Researcher: The target is a secreted protein from leotiomyceta: MQLINFYALTVLATSALAADCFGNGNKDVGKFITAYWDARERMCSNSGCTYQEACTTSGSFTVKGLGVDTILNVEIKRKNTGGKKGFKDCWDATEDIINQCPKGGSKQLSGSWEANGQLYTVNGYFSFN

The starting minibinder is: EETLRISFDDFLDLIRAAGGDPDSPDFDLEEVAQAIAEALARNPEVREAVREFLRRKREERRR

Backbone model:
Amino acid sequence: MQLINFYALTVLATSALAADCFGNGNKDVGKFITAYWDARERMCSNSGCTYQEACTTSGSFTVKGLGVDTILNVEIKRKNTGGKKGFKDCWDATEDIINQCPKGGSKQLSGSWEANGQLYTVNGYFSFN
Amino acid sequence: EETLRISFDDFLDLIRAAGGDPDSPDFDLEEVAQAIAEALARNPEVREAVREFLRRKREERRR
């Protein structure tokens, strides 16, 4: 009883409400995690976005080949979904997506976080020349 | 040639359609992505087949 009371309930409450992972998972998505952190930094520092405005930022990871390279791009988008303005939760929301989805047990590339009139969404695609 | 963009979900579905198993412990995403890149670069017929596959996936999502 003591093994599951407080600790299990706390974990379930915090993780279930913060992020919604979707799309396909793959055990190798963690190899591209720097693309996620780069996109997050550009968004939440507002170096790639107008301060507190809706925007999309991206990060990329290049898979080197013998004569042809492939690029995995990760995009993060933020937008308002309710009456509140701004993106005060940017750092926490995007961190929750990254930690719970690509770095989480499901290894899903995509995820979203919605609360306080804010929506953050992560997706990705490969580019082939 | 035009850069071909394939969403991560469509990419894994493409691998499954080609008989691969992205969930296999032996699957290596980097190796497979490179193999597909080489096939696309060398074979216009493969490139066209992939475009048709992606077109069908877009039609499925519009329903």
């Amino acid at each position: 009883m003591q093994l599951i009371n407080f600790y299990a309930l706390t974990v379930l409450a915090t993780s279930a409400l913060a992020a919604d992972c979707f799309g396909n998972g793959n055990k190798d998505v963690g190899k591209f995690i720097t693309a996620y952190w780069d996109a997050r930094e550009r968004m939440c520092s507002n170096s790639g976005c107008t301060y507190q405005e809706a925007c999309t930022t991206s990060g990329s990871f290049t898979v080197k080949g013998l004569g042809v390279d492939t690029i995995l791009n990760v995009e993060i988008k933020r937008k308002n979904t309710g009456g509140k303005k701004g993106f005060k939760d940017c750092w926490d929301a995007t961190e929750d997506i990254i930690n719970q989805c690509p770095k989480g047990g499901s290894k899903q590339l995509s995820g979203s976080w919605e609360a306080n009139g804010q929506l953050y969404t992560v997706n990705g695609y490969f580019s082939f020349n | 040639e035009e850069t071909l963009r394939i969403s991560f979900d469509d990419f894994l579905d493409l691998i499954r359609a080609a008989g691969g198993d992205p969930d296999s412990p032996d699957f290596d995403l980097e190796e497979v992505a490179q193999a597909i890149a080489e096939a696309l670069a060398r074979n216009p017929e493969v490139r066209e087949a992939v475009r048709e596959f992606l077109r069908r996936k877009r039609e499925e999502r519009r329903r």

Modeller: All structures and binding outcomes here are computed, not measured.

Researcher: What does D28->N do in the binder's loop?

Modeller: Predicted binding is about the same, so the edit is not kept. The binder's aspartate lies near the target's own D28, a like charge, while asparagine only grazes target D28 and K31. That repulsion seems to cost little.

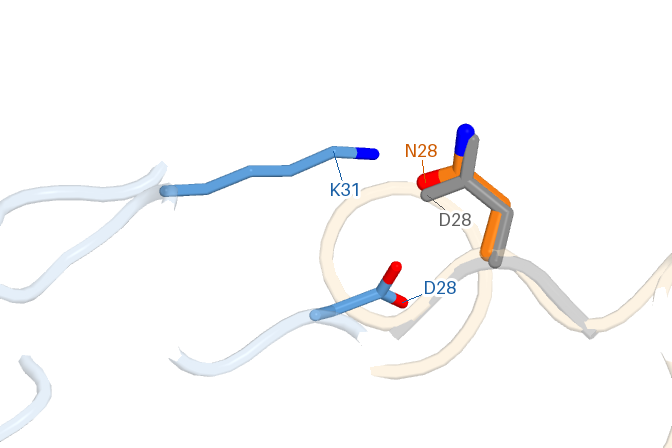
D28->N near target D28 and K31, with the old side chain gray, the new one orange and target residues blue. The close-ups each come from a single predicted structure, whose polar contacts are dashed; the text goes by what most predictions agree on, which may be fewer bonds.

Researcher: And Q34->R, in the binder's second helix?

Modeller: The modelled interface improves, making this the best design so far. Both residues rest against target G65, but the hydrogen bond moves from the backbone of target V68 to that of K64. Arginine's longer side chain may fit this stretch better.

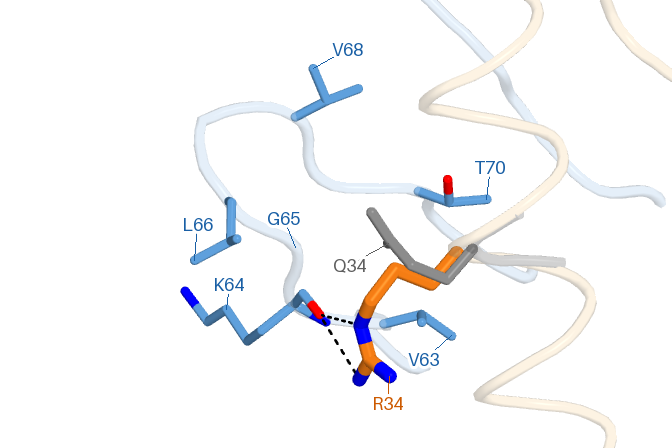
Q34->R beside target K64, G65 and V68.

Researcher: With R34 in place, what about A37->S in the same helix?

Modeller: The predicted effect is strongly negative. Alanine sits against target F128, and with serine the binder cannot be placed reliably. A hydroxyl probably suits that aromatic surface poorly.

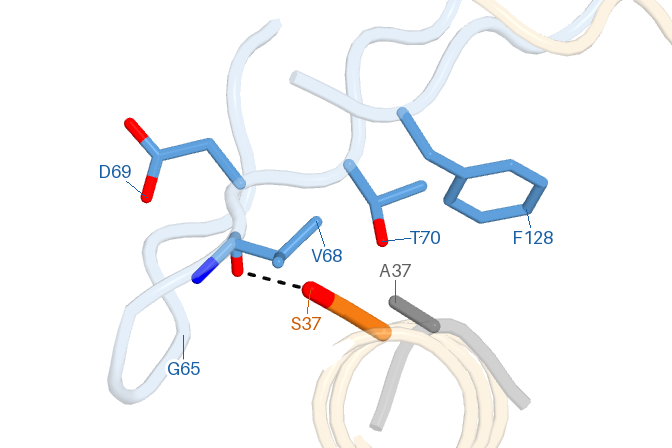
A37->S with target V68, T70 and F128.

Researcher: How does R5->W fare, on the binder's strand?

Modeller: This mutant is predicted to bind far more weakly. Arginine lies along target Y125; tryptophan keeps that contact and adds target S127. The contacts don't explain the loss, though bulk or the missing charge could matter.

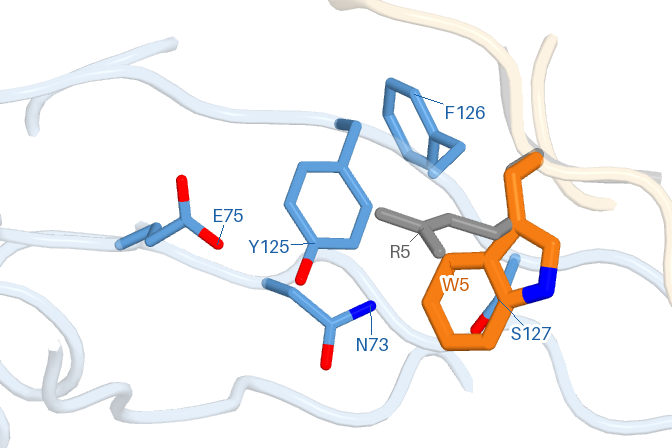
R5->W near target E75, Y125 and S127.

Researcher: What about L29->I, in the binder's second helix?

Modeller: The predicted effect is neutral, and leucine stays. Both side chains meet target D28, F32 and F126, and the binder's backbone keeps its hydrogen bond to target D28. Binder E30 gains a contact with target K31, without evident benefit.

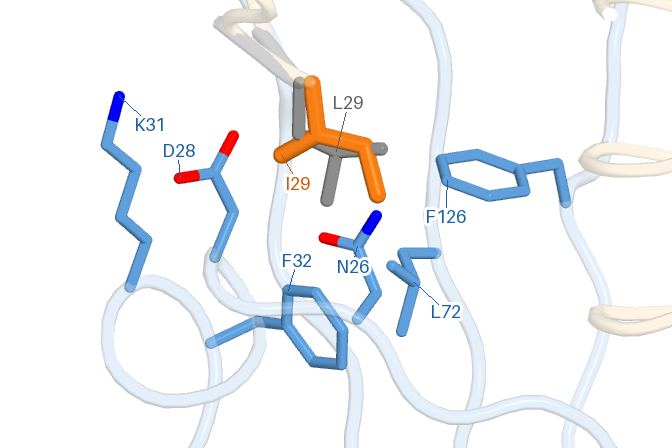
L29->I among target D28, F32 and F126.

Researcher: And I6->M, on the binder's strand?

Modeller: The modelled interface deteriorates sharply. Either residue pairs its backbone with target F126 and touches target F128, so the contacts offer no explanation. Perhaps isoleucine's branched side chain supports the strand better than flexible methionine.

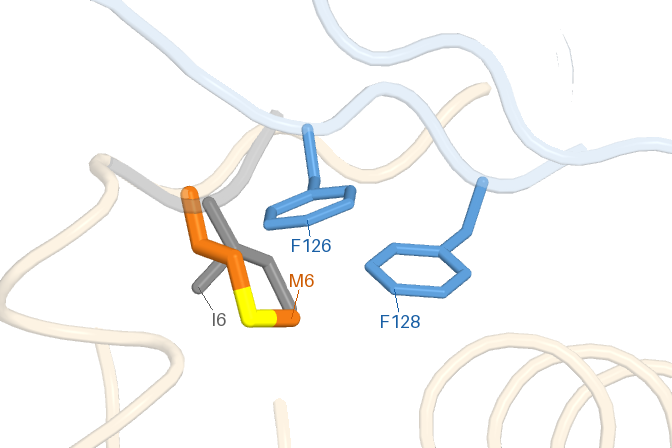
I6->M beside target F126 and F128.

Researcher: What happens with F11->K, in the binder's first helix?

Modeller: Binding is predicted to be much weaker. Phenylalanine nestles against target F126 and F128, whereas the lysine mutant has no dependable docked arrangement. Replacing a ring with a charge likely disrupts this hydrophobic cluster.

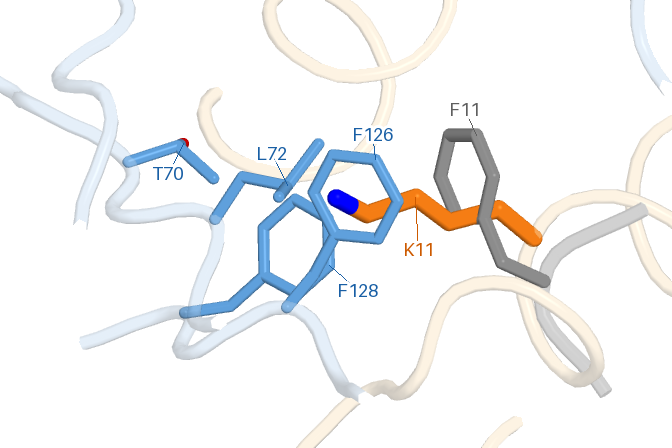
F11->K, laid onto the earlier design's pose, with target F126 and F128.

Researcher: What does S7->Y do on the binder's strand?

Modeller: Its predicted effect is negative. Serine only brushes target G124 and Y125, while tyrosine leans on target N123 and Y125. The added contact does not help, and the reason is unclear.

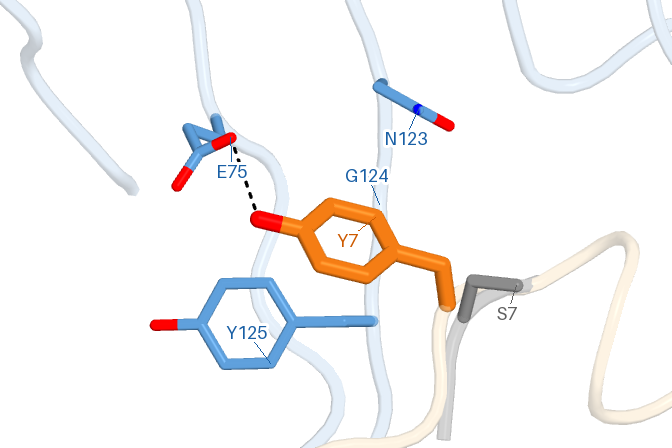
S7->Y near target N123, G124 and Y125.

Researcher: And F8->Y, in the binder's first helix?

Modeller: The modelled interface deteriorates greatly. Phenylalanine fits among target L72, L109, G124, Y125 and F126. Tyrosine keeps the backbone pairing with target G124, but trades L72 for F32 and hydrogen-bonds to the target's N73 backbone. That bond may not repay the cost of putting a hydroxyl in a largely nonpolar pocket.

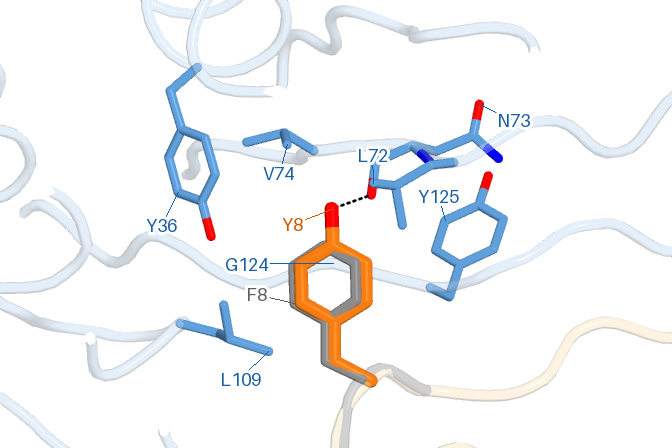
F8->Y among target L72, N73, L109 and G124.

Researcher: What about S7->P, where the binder's strand meets its first helix?

Modeller: This mutant is predicted to bind more tightly and becomes the best design so far. Like serine, proline hardly reaches target G124 and Y125, but other contacts shift. Binder F8 gains target V29 while losing its packing against L72, G124 and Y125; binder F27 gains target N26, and binder E30 gains target F32. Proline may hold the backbone in a favorable shape.

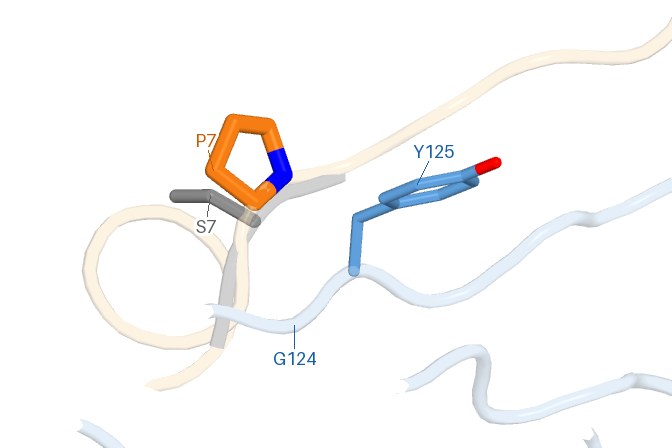
S7->P beside target G124 and Y125.

Researcher: Carrying P7 and R34, how does the binder take L29->Y in its second helix?

Modeller: The predicted effect is heavily negative. Leucine tucks against target D28, F32 and F126, but tyrosine leaves the binder's placement uncertain. Since isoleucine is tolerated, tyrosine is probably too large or too polar.

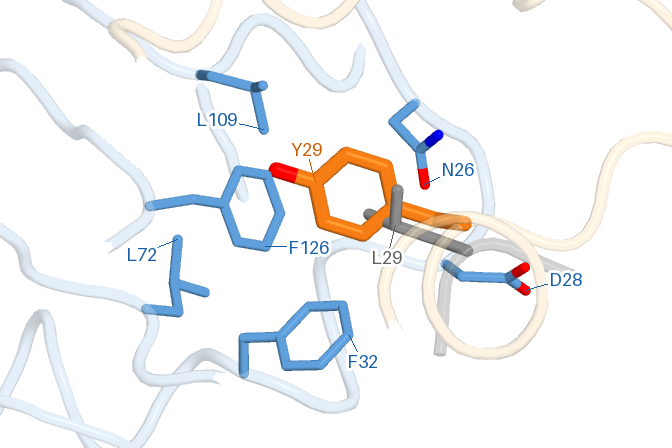
L29->Y with target D28, F32 and F126.

Researcher: And L4->Y, on the binder's strand?

Modeller: It is predicted to bind far more weakly. Backbone pairing with target F128 persists, and tyrosine adds packing there, but binder R47 loses its hydrogen bond to the backbone of target N129. The ring may disturb how the third helix meets the end of the target chain.

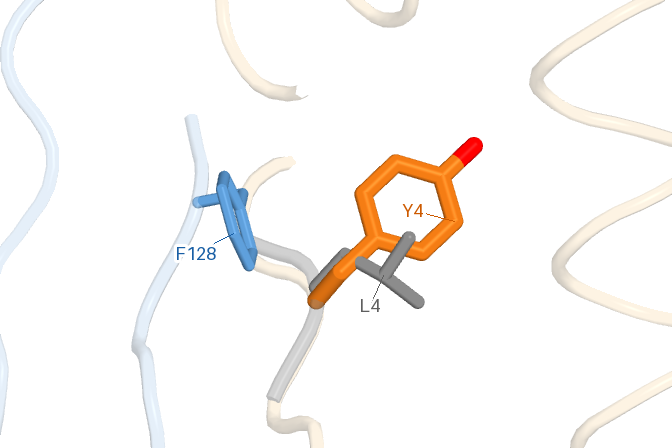
L4->Y beside target F128.

Researcher: What does P7->T do at the end of that strand?

Modeller: The modelled interface deteriorates. Threonine also just skims target G124 and Y125, but the contacts with target V29, N26 and F32 that came with proline disappear. Binder D28 gains a salt bridge to target K31, and binder E30 touches target F61, apparently without compensating.

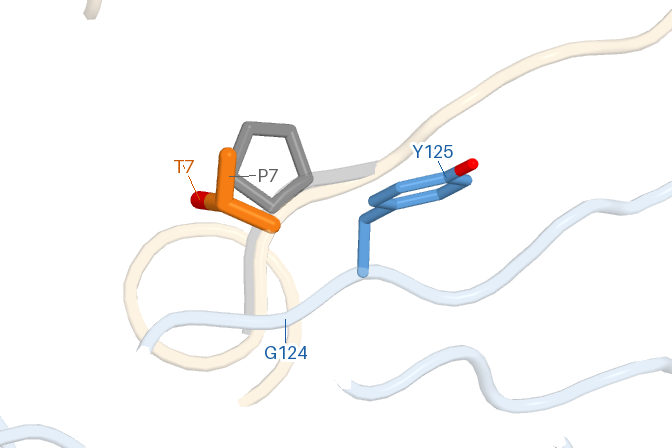
P7->T near target G124 and Y125.

Researcher: And P7->K?

Modeller: The predicted effect is negative, so proline stays. Lysine scarcely engages target G124 and Y125, and the same salt bridge appears. Contacts alone don't account for this decline, which fits the idea that proline acts through backbone shape.

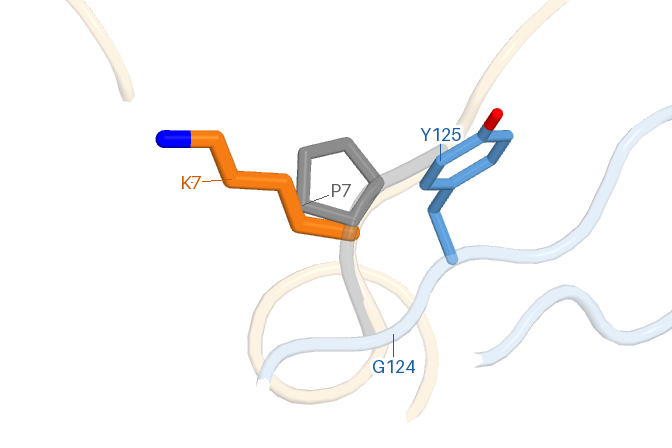
P7->K alongside target G124 and Y125.

Researcher: How about L12->N, in the binder's first helix?

Modeller: The modelled interface deteriorates markedly. Asparagine retains leucine's contact with target N24 and adds a hydrogen bond to the target's G25 backbone. However, binder D9 loses its contact with target G23 and its bond to the N24 backbone, while binder F8 shifts from target V29 to L72, N123 and G124. The new bond may come at the expense of the helix's fit against this loop.

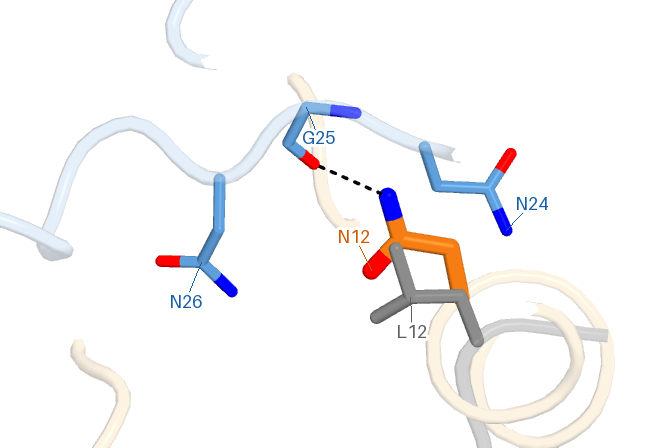
L12->N beside target N24, G25 and N26.

Researcher: What happens with R34->L, in the binder's second helix?

Modeller: The predicted effect is positive, and this becomes the best design so far. Arginine touches target V63 and G65 and hydrogen-bonds to the K64 backbone. Leucine gives up that bond and lies against all three. Nonpolar contact may be what counts here, with arginine's long stem supplying it better than glutamine, and leucine better still.

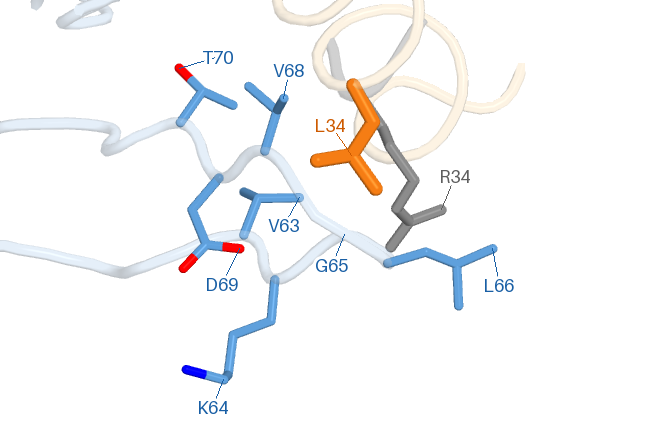
R34->L against target V63, K64 and G65.

Researcher: With P7 and L34, what does F27->V do in the binder's loop?

Modeller: Predicted binding is essentially unchanged, so phenylalanine stays. Valine keeps the backbone hydrogen bond to target K27 but loses target N26, which binder F8 picks up. Binder S24 gains a backbone bond to target K27, binder D28 forms a salt bridge with target K31, and binder L29 loses target F126. These changes may offset one another.

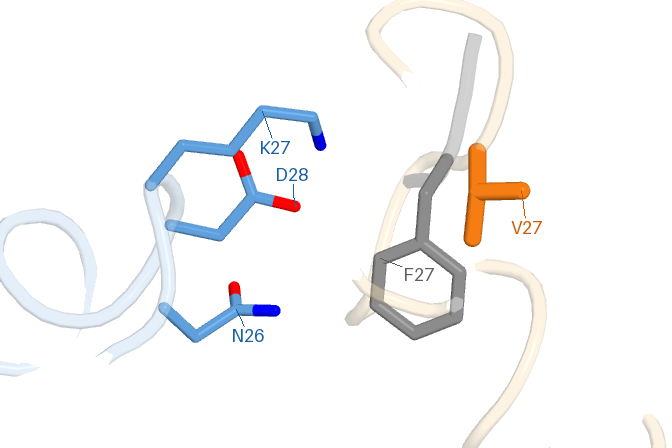
F27->V near target N26, K27 and D28.

Researcher: Which design is best overall?

Modeller: The one carrying S7->P and Q34->L, the latter reached through arginine. Its interface is confidently modelled, and it is predicted to bind far more tightly than the start: EETLRIPFDDFLDLIRAAGGDPDSPDFDLEEVALAIAEALARNPEVREAVREFLRRKREERRR

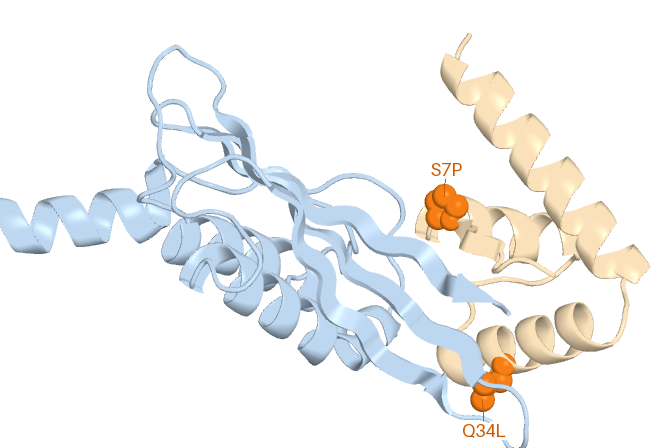
The final complex, with the target pale blue, the binder pale orange and the changed side chains, P7 and L34, as orange spheres.

Researcher: What does this target want from a binder?

Modeller: The predictions favor backbone pairing of binder L4, I6 and F8 with target F128, F126 and G124, backed by closely fitted nonpolar side chains. Binder I6, F8, F11, L29, A33, I36, A37 and L40 cover target F126 and F128, while binder D9 and L12 meet the loop around target N24.

On the binder, they favor proline at 7, leucine at 34, phenylalanine at 8 and 11, alanine at 37, and leucine or isoleucine at 29, with L4, R5, I6 and L12 retained. Loop positions 27 and 28 tolerate the edits tried. The predictions argue against added polarity at 8, 11, 12 and 37, large rings at 4, 5, 7 and 29, and methionine at 6. An extra hydrogen bond or salt bridge is not in itself enough to improve the modelled interface.